Substitutions in an antibody against a RelE family toxin

The surface covered by this antibody was mostly helical, a mix of charged and hydrophobic side chains bordered by short stretches of strand and a loop. It belonged to a type II toxin-antitoxin system RelE family toxin from Nocardiaceae, possibly one domain of the protein. All structures and binding changes were computed, and none was checked by experiment.

Target: MTPNRYSVTFTSSAKRDLKKIAKHDRKLATDLLDFAENLGGNPRPHGCTKLTDREGYRVRFGDFRILYLVLDKEVEVHVFRVGDRKEVY

Starting Fv: VH: EVKLEESGGGLVQPGGSMKLSCAASGFPFSRHRMNWVRQSPEKGLEWVAEILPKLLGSAIYYAESVKERFTILRDDSKSSVYLQMNSLRAEDTGIYYCSRKAVVLSGGGYLFMGVWGAGTTVTVSS VL: DIQMTQSPTSLSASVGETVTITCRTSENIYNKLTWYQQKQGKSPQVLVYNANNLEDGVPSRFSGSGSGTQYSLKINSLQPEDFGTYYCQHNYGPVYTFGGGTKLEIK

Co-folded model of the target and the binder:
Amino acid sequence: MTPNRYSVTFTSSAKRDLKKIAKHDRKLATDLLDFAENLGGNPRPHGCTKLTDREGYRVRFGDFRILYLVLDKEVEVHVFRVGDRKEVY
Amino acid sequence: EVKLEESGGGLVQPGGSMKLSCAASGFPFSRHRMNWVRQSPEKGLEWVAEILPKLLGSAIYYAESVKERFTILRDDSKSSVYLQMNSLRAEDTGIYYCSRKAVVLSGGGYLFMGVWGAGTTVTVSS
Amino acid sequence: DIQMTQSPTSLSASVGETVTITCRTSENIYNKLTWYQQKQGKSPQVLVYNANNLEDGVPSRFSGSGSGTQYSLKINSLQPEDFGTYYCQHNYGPVYTFGGGTKLEIK
Repeated sequence: MTPNRYSVTFTSSAKRDLKKIAKHDRKLATDLLDFAENLGGNPRPHGCTKLTDREGYRVRFGDFRILYLVLDKEVEVHVFRVGDRKEVY
Repeated sequence: EVKLEESGGGLVQPGGSMKLSCAASGFPFSRHRMNWVRQSPEKGLEWVAEILPKLLGSAIYYAESVKERFTILRDDSKSSVYLQMNSLRAEDTGIYYCSRKAVVLSGGGYLFMGVWGAGTTVTVSS
Repeated sequence: DIQMTQSPTSLSASVGETVTITCRTSENIYNKLTWYQQKQGKSPQVLVYNANNLEDGVPSRFSGSGSGTQYSLKINSLQPEDFGTYYCQHNYGPVYTFGGGTKLEIK
């Protein structure tokens, strides 16, 4: 059987994060969106980190971080935060 | 399976108009940017236009050579991107591809044009 | 717009030889450069991204190098399947530009 591709969704908070980034750099915001969408094909890529004090994962894109949940039973990835490294901690 | 299928090419006279279509499937189209790239024997590959997702303001970018003559459009309800070409010139002759960026997840991320259709041919000739 | 100058325009080489294709840019593109291979009748496929990273599945005889305004693709020990056309592309800024291409003929 071929591995299932996960459905990727964005919370209202993640969408607001992306729109905020887009006000300063639309190309960067779109790169972050493209990167997050690709988590559907590999929800736990090399270099992702499981979050310590909450459910979910973190992955890097340059100086930015994407925070997301992986729901294996539902075959879904839920992106809930996108931000600069210094603002996400 | 990710698929892109271009259509609408053909023969057109200089000064004429033509609209190309690209039907997409296998991915959440409305959240992806889309590109047109053309190819001719004389110039090789030439990027033409990009349209960003609606979520990010639907910004549009054109190559200088086609600016003000071509219009890129998207219809998310049909998972399609279009290229309206006006005031066509002989140098616009070529194979027109639609393309989507692919992503390398490792190494902090990188993007390139990794998903391509088979192309549709436009010939601008008297 | 950033100008891309790719050389040579065409190249003929024997199986087993090593060849180098170059791409020069009109301004610093900070390694935002991609190399594509296009075989006859097919769409382009990525070989090297970010100037020097090899895409998965690409043979190790391919390598990319360079920085600033000058970049190179090197193909060691040419194989018959390496025949085709090679393009560089910058990905720096809102407008993308391809190099003019290099036709590689194996002879």

H: and L: mark the antibody's heavy and light chains, each numbered sequentially, and unprefixed residues are the target's. Each mutant was made from, and compared with, the best design so far, called the template.

1. H:A59Y + H:G109V gave a predicted loss. H:Tyr59 lay against Arg26 as alanine had, and H:Val109 pressed on Phe35 and Phe61, which glycine had only grazed. However, H:Val103 lost Asn38, and H:Leu111 lost Asp34 and Phe61, suggesting that the added bulk displaced neighbours in CDR-H3.

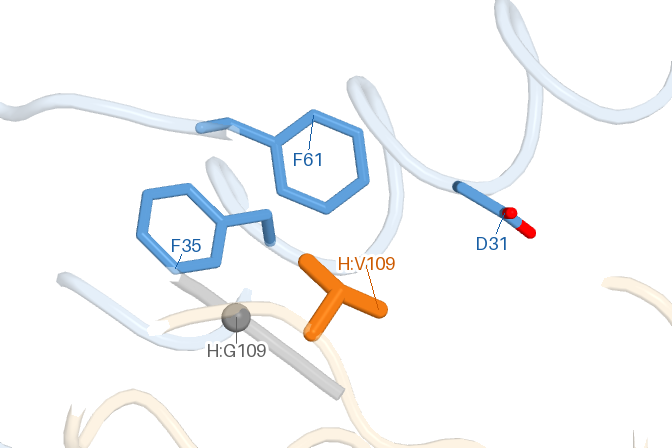
H:G109V near Asp31, Phe35 and Phe61, with the old side chain gray, the new one orange and target residues blue. The close-ups each come from a single predicted structure, whose polar contacts are dashed; the discussion ignores those that don't recur across predictions.

2. H:G109A + H:Y110F + L:Y92L was predicted to bind far more weakly, and could not be placed reliably. H:Tyr110 had made no steady contact, H:Gly109 had brushed Phe35 and Phe61, and L:Tyr92 had brushed Lys27. Such faint contacts did not explain the result.

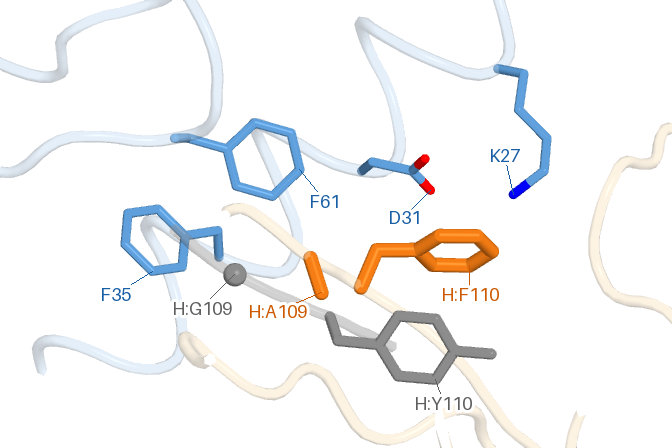
H:G109A + H:Y110F with Lys27, Asp31, Phe35 and Phe61.

3. H:R33Y + H:L105Q was predicted to destabilize the complex severely, leaving its geometry uncertain. H:Arg33 had formed salt bridges with Asp31 and Asp34, which neutral tyrosine could not replace. H:Leu105 had rested on Phe35, Asn38 and Pro45, a largely greasy patch probably less suited to glutamine.

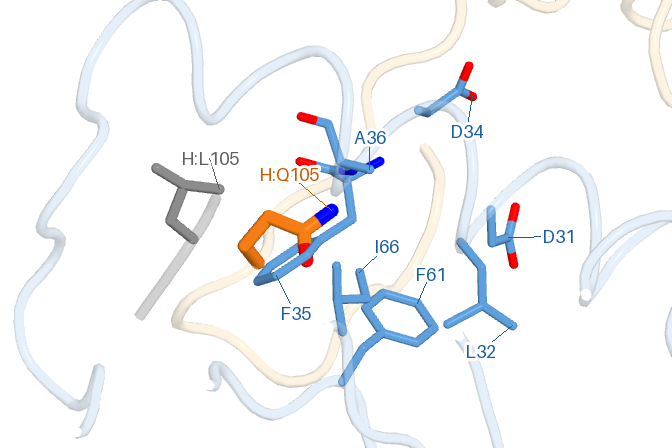
H:L105Q laid onto the template's pose, near Leu32, Phe35 and Phe61.

4. H:R33Y + H:A59D + H:L111I brought a large predicted loss, with no dependable binding mode. H:Ala59 had touched Arg26, and H:Leu111 had met Asp31, Asp34 and Phe61. Aspartate might have complemented Arg26, but the recurring removal of the H:Arg33 salt bridges plausibly mattered more.

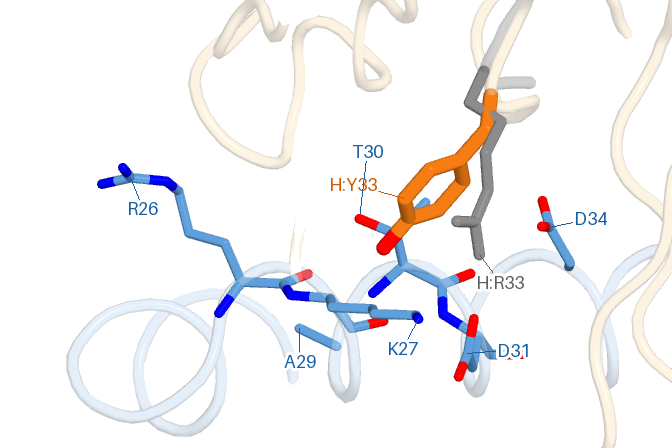
H:R33Y laid onto the template's pose, near Thr30, Asp31 and Asp34.

5. H:R31Q + H:K101R + L:Y92R was expected to be a much weaker binder, and its position was unresolved. H:Arg31 had paired with Glu37, hydrogen-bonded to the Val8 backbone and lain against Phe10. H:Lys101 and L:Tyr92 had only skimmed Asp34 and Lys27, respectively. Glutamine gave up both charge and reach, though its share of the loss was unclear.

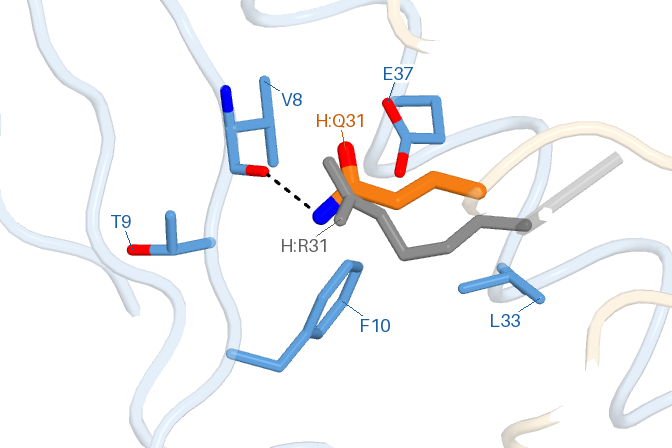
H:R31Q with Val8, Phe10 and Glu37.

6. H:L105M + H:G108N was predicted to bind more tightly. H:Met105 kept leucine's contacts with Phe35, Asn38 and Pro45 and also reached Leu39, perhaps helped by its longer, flexible side chain. H:Asn108 preserved the backbone hydrogen bond to Gly62 and nestled against that residue. Although H:Leu55 lost Lys19, this pair entered the template.

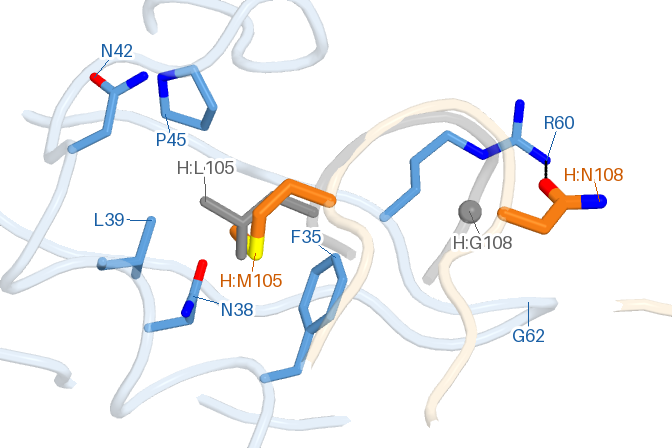
H:L105M + H:G108N with Phe35, Leu39, Pro45 and Gly62.

7. H:P53Q + H:A59K produced a steep predicted loss, and no trustworthy arrangement emerged. H:Pro53 had sat against Thr30 and Leu33, and H:Ala59 against Arg26. Replacing proline may have loosened CDR-H2, while lysine may have been repelled by the arginine.

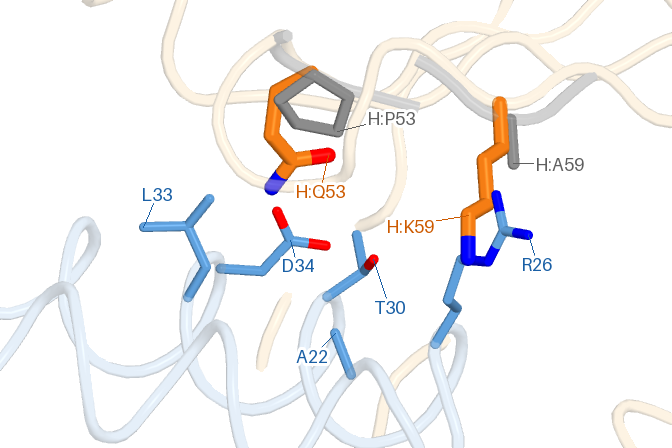
H:P53Q + H:A59K laid onto the template's pose, near Arg26, Thr30 and Leu33.

8. H:R31Y + H:G107D + L:Y92L was predicted to bind much more weakly. H:Tyr31 still touched Phe10 and Glu37, but without arginine's salt bridge or its bond to Val8. H:Asp107 found no steady partner where glycine had grazed Arg60, and L:92 had none before or after. The antibody shifted, separating H:Asn108 from Gly62 and H:Leu111 from Phe61, which may explain the loss.

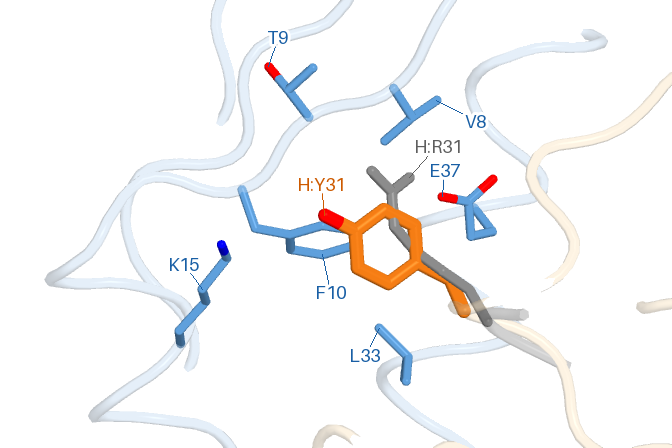
H:R31Y with Val8, Phe10, Leu33 and Glu37.

9. H:L56I + H:L111F was predicted to stabilize the complex. H:Ile56 kept Ala29 and Leu33 but traded Leu18 and Thr30 for Arg26. H:Phe111 retained Asp31, Asp34 and Phe61, its ring presumably suiting that aromatic neighbour. H:Leu55 regained Lys19, H:Val103 left Asp34, and H:Asn108 exchanged its earlier Gly62 contacts for a different hydrogen bond to that backbone. Both substitutions were carried forward.

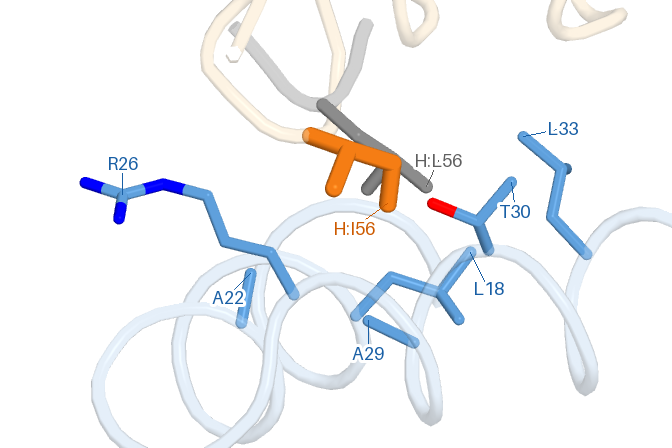
H:L56I with Leu18, Arg26, Ala29, Thr30 and Leu33.

10. H:R31Y + H:S106T + H:G107D yielded a predicted gain and became the template. H:Tyr31 again gave up arginine's polar bonds, while covering Phe10, Leu33 and Glu37. This time H:Asp107 formed a salt bridge with Arg60 and a backbone hydrogen bond with Gly62, where glycine had made only fleeting contacts. H:Thr106 skimmed Arg60 as well as Phe35, and Glu37 gained a hydrogen bond from H:His32 and contact with H:Pro28. Mutant 8 shared two of these substitutions, so the newer template, H:Thr106 or the retained L:Tyr92 may have made the difference.

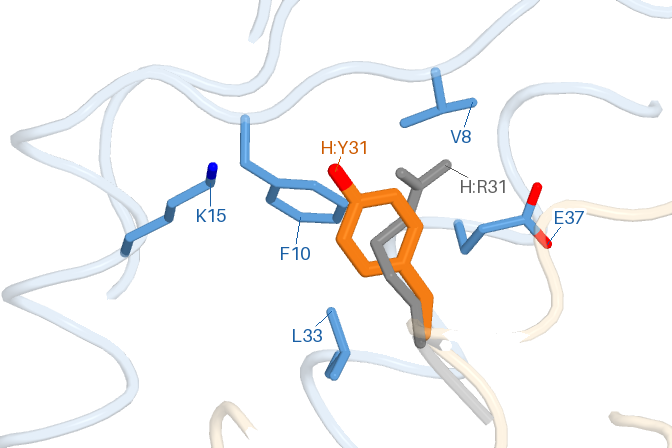
H:R31Y with Phe10, Leu33 and Glu37.

11. H:H32K + H:A59Y + L:P94M left predicted binding about the same, and the template stood. H:Lys32 replaced histidine's hydrogen bond to Glu37 with salt bridges to Asp34 and Glu37, but approached the like-charged Arg5. H:Tyr59 stayed on Arg26, which gained a hydrogen bond from H:Tyr61 and lost H:Ile56. L:Met94 leaned on Lys27, which proline had merely brushed. These changes may have cancelled out.

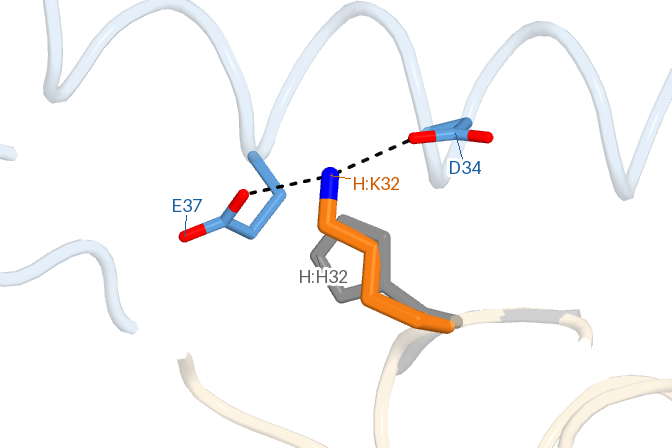
H:H32K with Asp34 and Glu37.

12. H:D107N + L:P94Q made essentially no predicted difference and was not adopted. H:Asn107 lacked the Arg60 salt bridge but made backbone hydrogen bonds to Phe61 as well as Gly62. L:Gln94, like proline, scarcely reached Lys27. The charge at H:107 therefore seemed dispensable when backbone pairing held.

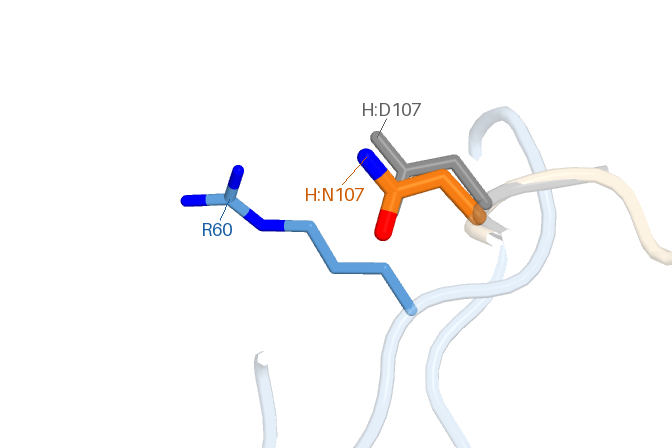
H:D107N beside Arg60.

13. H:I56L + H:M105L + H:F111L was expected to be a far weaker binder, with no convincing placement. H:Ile56 had spanned the helical surface from Ala22 to Leu33, H:Met105 had reached Leu39, and H:Phe111 had met Phe61. The starting antibody had carried all three leucines, so the later substitutions may have depended on the shapes that replaced them.

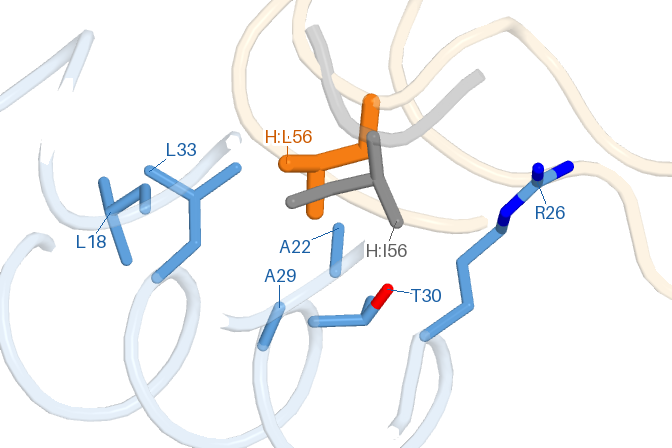
H:I56L with Ala22, Arg26, Ala29, Thr30 and Leu33.

14. For H:L55G + H:I56V the predicted loss was large and the docking uncertain. H:Leu55 had lain against Lys15, Lys19 and Leu33, next to the surface under H:Ile56. Removing one side chain and shortening the other probably left this area poorly filled.

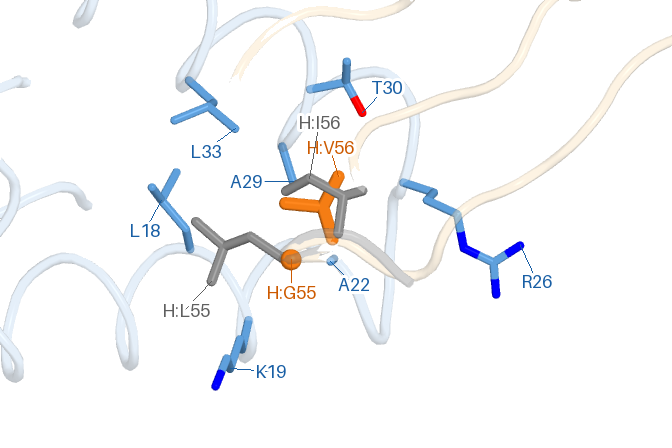
H:L55G + H:I56V laid onto the template's pose, near Lys19, Ala22 and Leu33.

15. H:R33G + H:I56V was predicted to destabilize the complex greatly, and gave no reliable structure. Glycine removed H:Arg33's unfavorable approach to Lys27, but also its contact with Thr30 and its salt bridges to Asp31 and Asp34. Valine again offered less bulk at H:56, and either change could have been responsible.

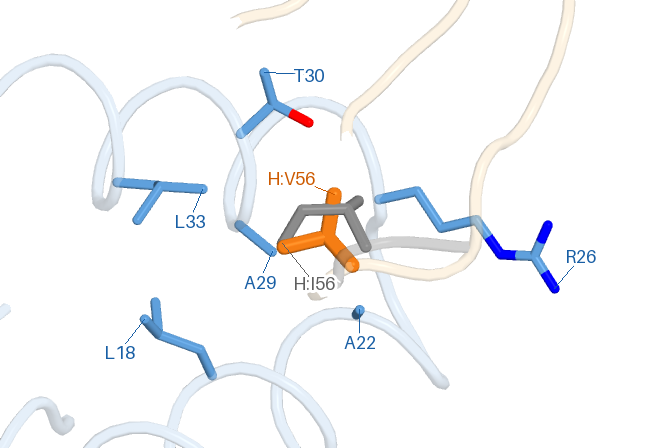
H:I56V with Ala22, Arg26, Ala29 and Leu33.

Mutant 10 was the best design overall, confidently modelled and predicted to bind far more tightly than the start. It carried H:R31Y + H:L56I + H:L105M + H:S106T + H:G107D + H:G108N + H:L111F.

Final Fv: VH: EVKLEESGGGLVQPGGSMKLSCAASGFPFSYHRMNWVRQSPEKGLEWVAEILPKLIGSAIYYAESVKERFTILRDDSKSSVYLQMNSLRAEDTGIYYCSRKAVVMTDNGYFFMGVWGAGTTVTVSS VL: DIQMTQSPTSLSASVGETVTITCRTSENIYNKLTWYQQKQGKSPQVLVYNANNLEDGVPSRFSGSGSGTQYSLKINSLQPEDFGTYYCQHNYGPVYTFGGGTKLEIK

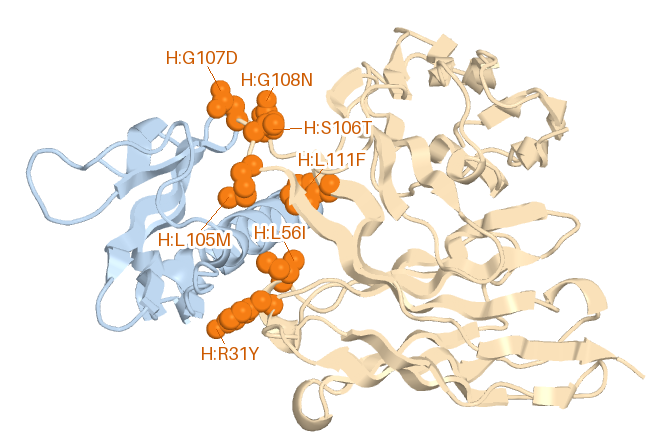
The final complex, with the target pale blue, the antibody pale orange and side chains that differ from the start as orange spheres.

Because substitutions always came in groups, the lessons for single positions remained inferences. The predictions favored arginine at H:33 facing Asp31 and Asp34, and a hydrogen-bonding or positive side chain at H:32 facing Glu37. They favored nonpolar coverage around Leu33 from H:Pro53, H:Leu55 and H:Ile56, joined by H:Tyr31 in the later template. In CDR-H3 they favored methionine at H:105 against Phe35 and Leu39, phenylalanine at H:111 against Phe61, aspartate or asparagine at H:107, and hydrogen bonds from H:107 and H:108 to the Gly62 backbone.

The predictions weighed against mutants that removed H:Arg33, trimmed H:55 or H:56, put glutamine at H:53 or H:105, enlarged H:Gly109, or replaced L:Tyr92, despite its scant contact with the target.